Side-chain changes in a minibinder modelled against methyltransferase FkbM

The site on this gammaproteobacterial methyltransferase, FkbM, posed a mixed chemical problem. An exposed strand edge offered backbone hydrogen bonds, while the neighbouring helical surface was largely nonpolar, with charged groups at its margins. An 81-residue minibinder had to suit both. All structures and binding effects described here were computed, and none was measured.

Target sequence: MPAADLAEPALLKMDVQGFELPALAGCEGMLDRFAWIYVECWFMELYAGQALADAVIAWLRERERGLGLAGAYNMADDGQGRAVQADFLFGRCGVAAGR

Starting binder sequence: SEEEYEERIENLFEEIIRQIEEALPEVWDEILMLEIPLYKEGDDFVVEVNIVTDSGKRKSYRFRIKIKDDEVKIEKIEELN

Here is the predicted structure of the unmutated complex.
Amino acid sequence: MPAADLAEPALLKMDVQGFELPALAGCEGMLDRFAWIYVECWFMELYAGQALADAVIAWLRERERGLGLAGAYNMADDGQGRAVQADFLFGRCGVAAGR
Amino acid sequence: SEEEYEERIENLFEEIIRQIEEALPEVWDEILMLEIPLYKEGDDFVVEVNIVTDSGKRKSYRFRIKIKDDEVKIEKIEELN
Repeated sequence: MPAADLAEPALLKMDVQGFELPALAGCEGMLDRFAWIYVECWFMELYAGQALADAVIAWLRERERGLGLAGAYNMADDGQGRAVQADFLFGRCGVAAGR
Repeated sequence: SEEEYEERIENLFEEIIRQIEEALPEVWDEILMLEIPLYKEGDDFVVEVNIVTDSGKRKSYRFRIKIKDDEVKIEKIEELN
């Protein structure tokens, strides 16, 4: 299949204030439509038991989903050196850029 | 419990996606960007779903979510364009 026949990659962007993992899980049936997922994740809990960035990264990377962390942007901290949140871009594992 | 609350949120988003698929079957396969912001209005939460297709069509839906006594449910659905 020539590369020129590939569909333009779609983007899922989420900003759900700490509900990232359950929101992504609820959308799981449609995640394969997106080449890119852009989501703000947290390094500290906004509520007890919140899935943090490490859980979201691991969940998306699982074999059946195959979405690897491609970049992290807009890091914020608490003023004492503790990370609070960042935006993360996830892409398909093993897909060559520009092809 | 935290697991019960997460399952309720998961079910909520699953339902949101299902309702959009039913409302917009002709654009579902053309989605170029899907944005899902969540924000608070008063005592309720609002989830907006913004859809941009590769043909340039734009659709937005607004789901008002009530959280009362550990119950999470969609109260009102509004098509914005």

In the starting model, the binder's first helix lay across target F19 to M30, and its first strand paired with target L11, K13 and D15. Each step altered the parent sequence, meaning the best design so far, and was compared with it. All changes refer to binder residues.

Step 1 combined F13M/F45W. F13, in the first helix, rested on target V16, A23, G26 and C27, while F45, in the second strand, had no lasting target contact. The pair was predicted to be strongly deleterious, and no reliable binding pose emerged. Flexible methionine may cover this shallow patch less well than a flat ring.

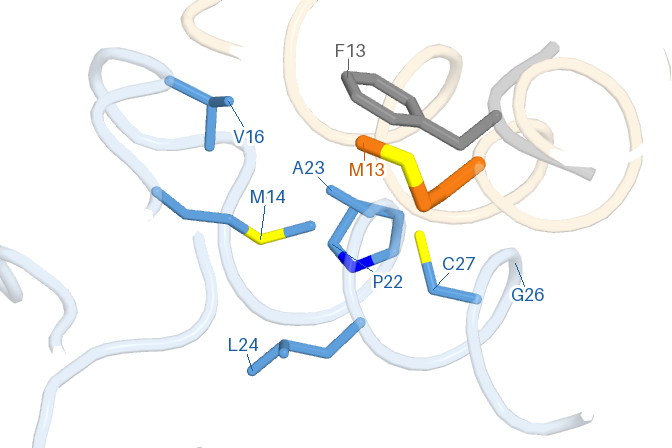
F13M on the parent pose near target V16, A23, G26 and C27, with the old side chain gray, the new one orange and target residues blue. Each close-up shows one of several predicted models, with close polar atoms joined by dashes; the text counts only contacts that most of the models share.

In step 2, E10A/E14P replaced first-helix glutamates that touched target P22 and A25 (E10) and G26 (E14). The predicted effect was strongly deleterious, leaving the binder's position uncertain. Proline lacks a backbone amide hydrogen and may have disrupted the helix.

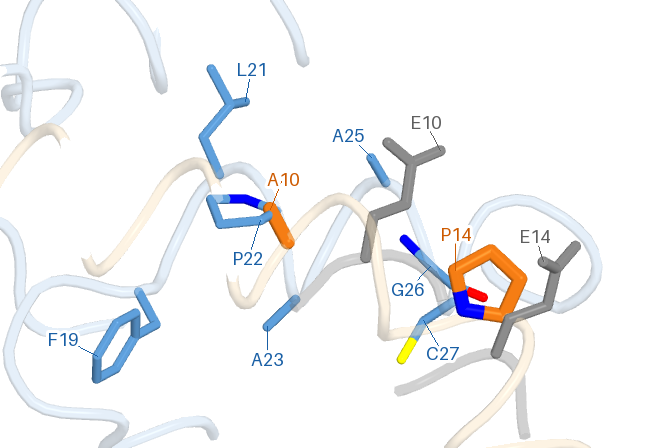
E10A/E14P on the parent pose beside target P22, A25 and G26.

Step 3 paired E6M/F13M, altering a helix residue that grazed target P22, G49 and A51 along with the ring over target A23. This was predicted to be strongly deleterious, with no dependable pose. Sharing F13M with step 1 cast suspicion on that change.

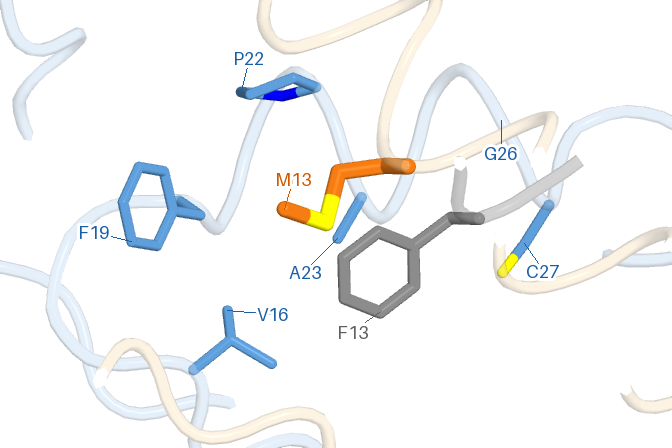
F13M on the parent pose near target V16, P22 and A23.

E10V/F13N, in step 4, changed the helix contacts with target P22 and A25 and with the patch around A23. A strongly deleterious effect was predicted, and the complex could not be modelled convincingly. Polar asparagine probably suits that patch poorly, and valine is a weak helix former.

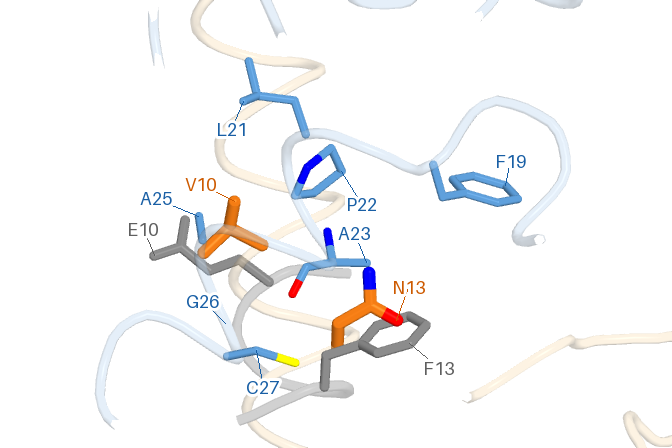
E10V/F13N on the parent pose facing target P22, A23 and A25.

Step 5 introduced E2L/E35V. E2, at the start of the helix, touched target A48, and strand residue E35 lay against target K13. The changes were predicted to be strongly deleterious and gave no trustworthy pose. Removing a negative charge beside the lysine may have contributed.

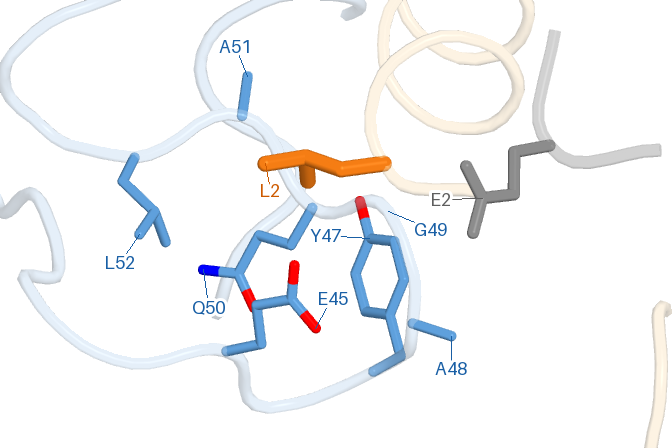
E2L on the parent pose near target Y47, A48 and G49.

Step 6, E10R/F13I, returned to the helix residues covering target P22, A23 and A25. The prediction was strongly deleterious, without a well-defined pose. Isoleucine preserved nonpolar character, so ring shape may matter, although the charge reversal at position 10 confounded this reading.

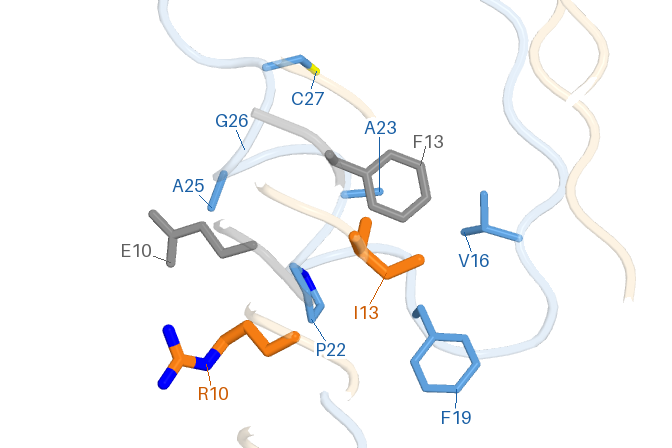
E10R/F13I with target V16, P22, A23 and A25.

In step 7, E2I/L38Y altered the contact with target A48 and a strand leucine that touched target V16 and F19 and shared a backbone hydrogen bond with D15. The pair was predicted to be deleterious. The binder adopted a different pose, in which I2 had no stable contact and Y38 packed against target P9, A10 and W36, hydrogen bonding to W36 and the P9 backbone. Tyrosine may have been too bulky for the original site.

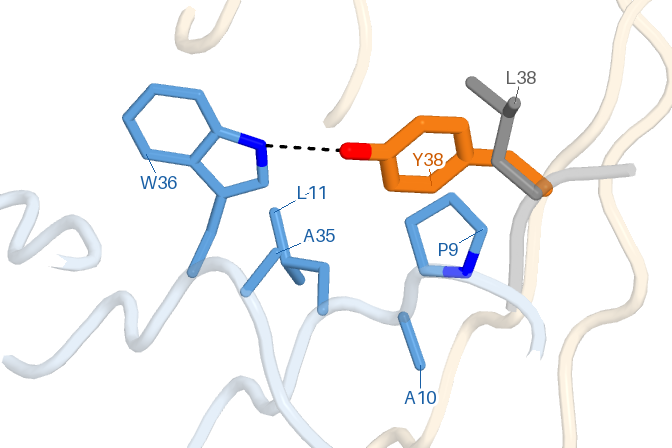
L38Y near target P9, A10 and W36, with the parent binder overlaid on the variant pose.

Step 8 applied E14N/L38I to the helix residue on target G26 and the leucine on target V16 and F19. It was predicted to be deleterious. N14 added a hydrogen bond to the G26 backbone, while I38 kept its contacts with D15 and V16 but lost F19. Branching nearer the backbone may have shortened its reach.

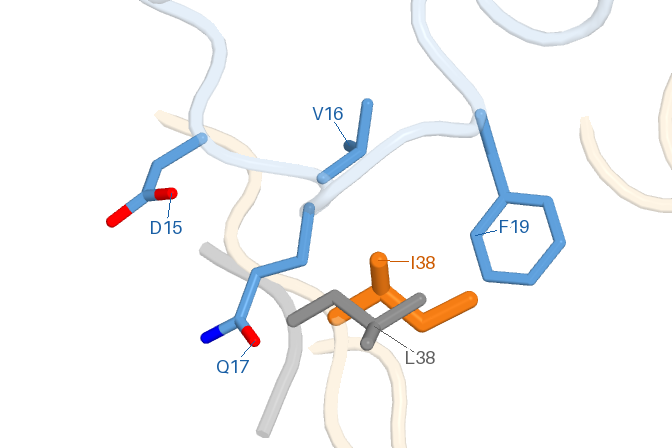
L38I beside target D15, V16 and F19.

F13M/M33I, in step 9, changed the ring over target A23 and a strand methionine resting on target L11. These changes were predicted to be strongly deleterious, and no credible pose remained. The recurrence with different partners further implicated F13M.

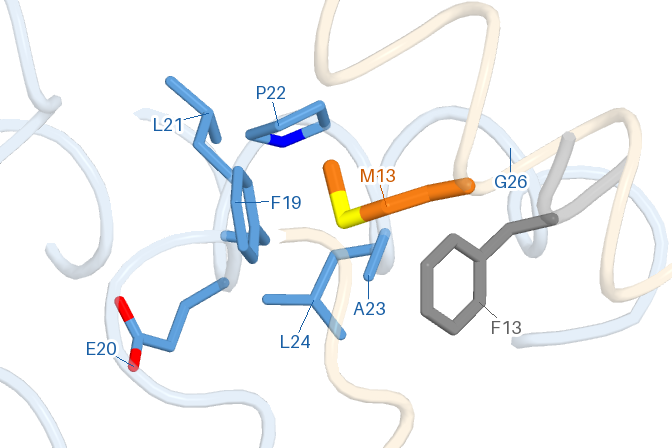
F13M on the parent pose near target P22, A23 and G26.

Step 10 made D29T/I36E. D29, in the second helix, formed a salt bridge with target R33. Strand residue I36 packed against target L12 and M14, with backbone hydrogen bonds to K13 and D15. The model predicted a strongly deleterious effect and could not place the binder reliably. Burying a carboxylate among nonpolar side chains was a likely cost.

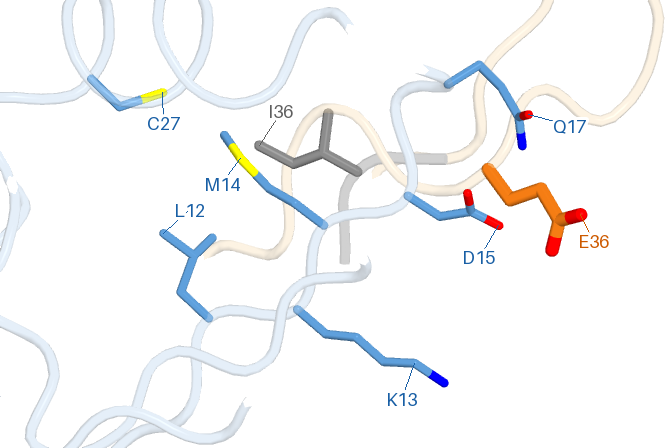
I36E on the parent pose near target L12, M14 and D15.

In step 11, I17M/D29R replaced a first-helix isoleucine touching target C27 and M30 and the aspartate paired with target R33. The combination was predicted to be beneficial and became the parent sequence. M17 retained both contacts, whereas R29 had no persistent partner. Binder E30 gained packing against target A7 and a hydrogen bond to the target E8 backbone, while binder W28 and L34 lost target M30 and I36 lost target L12. Methionine's flexibility may have improved the fit, but neither change was isolated; the original salt bridge appeared dispensable.

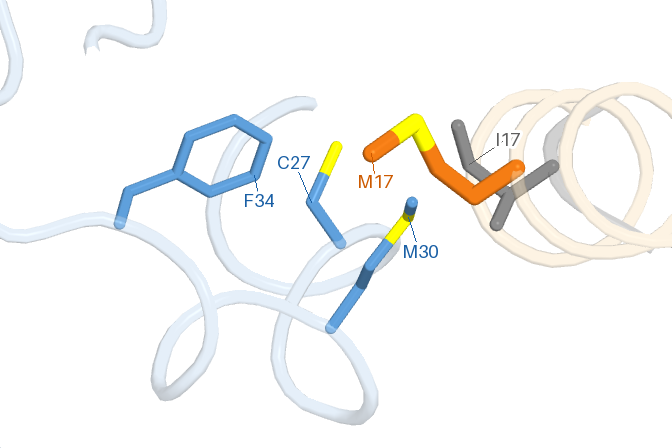
I17M beside target C27, M30 and F34.

Step 12 introduced E6M/E21M. In the new parent, these first-helix residues respectively touched target P22 and formed a salt bridge with target R33. The predicted effect was deleterious. The pose shifted, with M6 meeting target F19 and Y47 and M21 meeting target C27 and M30, while binder E2, Y5 and I9 lost target A48, F19 and P22, respectively. The added nonpolar surface may have drawn the helix out of position.

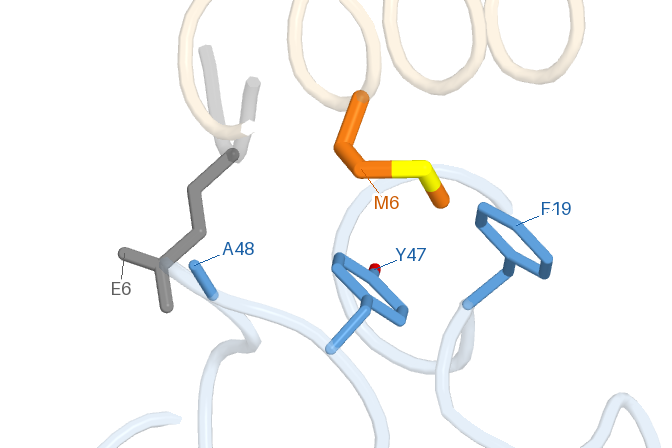
E6M near target F19 and Y47, with the parent binder overlaid on the variant pose.

Y5M/F13N, in step 13, replaced helix aromatics: Y5 lay on target F19, and F13 now also reached target M14. The pair was predicted to be strongly deleterious, with no reliable arrangement of the chains. Losing both rings probably removed much of the helix's packing surface.

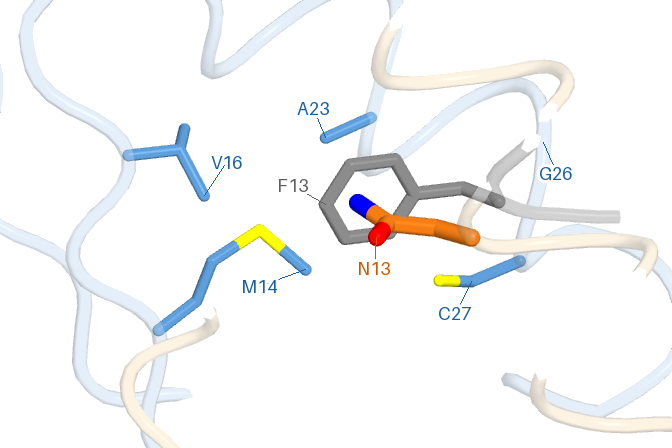
F13N on the parent pose near target M14, V16 and A23.

Step 14 combined F13V/E14G, at the same phenylalanine and at the glutamate that touched target G26 and shared a backbone hydrogen bond with it. A strongly deleterious outcome was predicted. V13 kept target A23, G26 and C27 but no longer reached M14 or V16, and G14 only grazed G26. Valine was probably too short, and glycine may have loosened the helix.

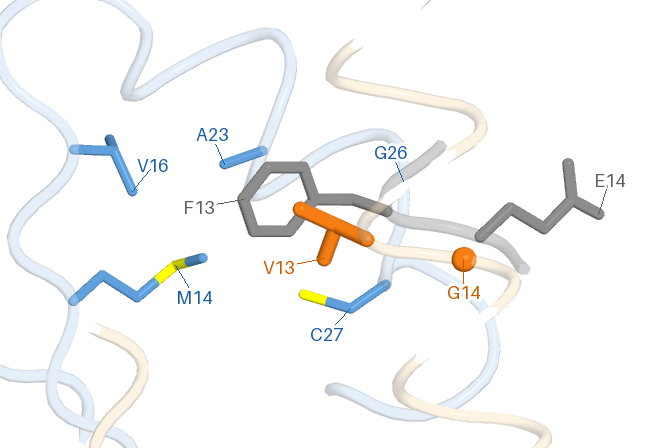
F13V/E14G with target M14, V16, A23 and G26.

In step 15, E6A/E35K altered the contact with target P22 and the glutamate now salt-bridged to target K13. This was predicted to be strongly deleterious and yielded no convincing pose. Repulsion between the lysines was plausible, and, as in step 5, the favorable opposite charge was gone.

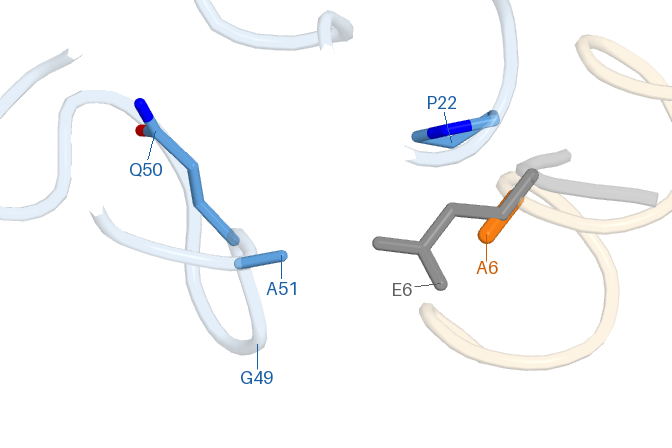
E6A on the parent pose near target P22, G49 and A51.

Step 16 made P37T/F45W. P37, in the first strand, only brushed target D15, and F45 had no consistent target contact. The pair was predicted to be beneficial and was carried forward. Neither position gained contacts, but binder L38 recovered its backbone hydrogen bond with target D15, I36 regained target L12 and W28 regained target M30. F13 lost target M14, G26 and C27. Replacing proline with strand-favoring threonine may have regularized the pairing, although a contribution from W45 could not be excluded.

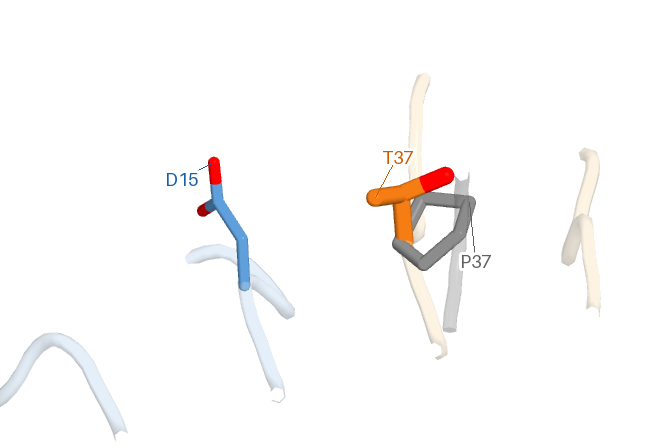
P37T next to target D15.

Step 17 applied E14H/I36N to the helix residue on target G26 and the strand isoleucine that packed against target L12. The changes were predicted to be strongly deleterious, leaving the pose unresolved. As in step 10, a polar group at position 36 probably suited its nonpolar surroundings poorly.

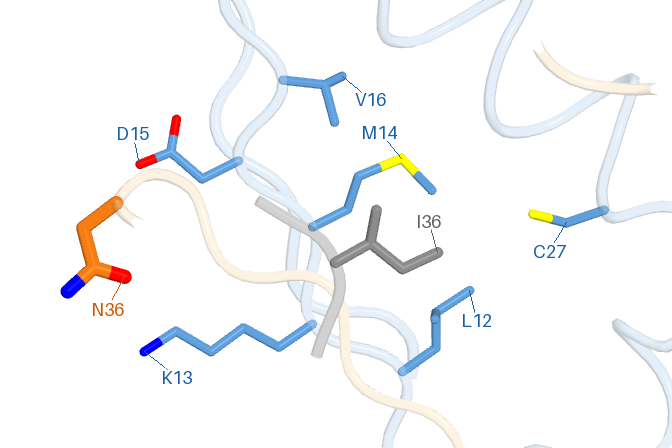
I36N on the parent pose near target L12, K13 and M14.

The best design was that of step 16, carrying I17M/D29R/P37T/F45W. It was predicted to be a large improvement on the start, with a confidently modelled interface.

Final binder sequence: SEEEYEERIENLFEEIMRQIEEALPEVWREILMLEITLYKEGDDWVVEVNIVTDSGKRKSYRFRIKIKDDEVKIEKIEELN

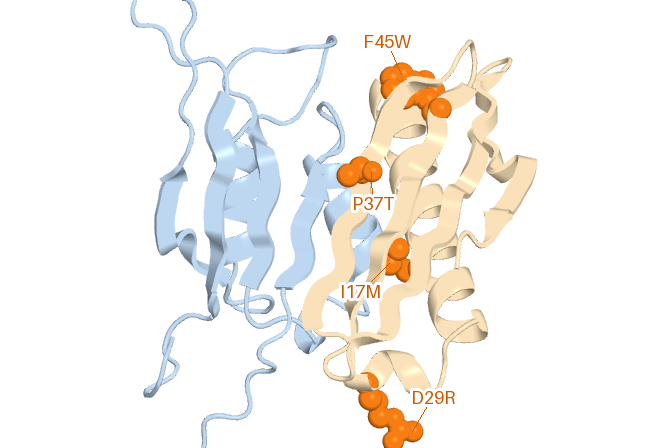
The final complex, with the target pale blue, the binder pale orange and side chains that differ from the start as orange spheres.

For this target, the predictions favored a regular binder strand whose backbone at L32, L34, I36 and L38 paired with target L11, K13 and D15. The preferred side chains were nonpolar at 34 and 36 against target L12, leucine at 38 against target V16, and acidic at 35 beside target K13. In the helices, they favored phenylalanine at 13 over target V16 and A23, Y5 and I9 against target F19, methionine at 17 against target C27 and M30, and W28 against target M30 and R33. They argued against smaller or polar residues at 13, proline or glycine at 14, polar residues at 36, loss of the acid at 35, and paired methionines at 6 and 21. Because every change was made alongside another, these single-position preferences remained inferences.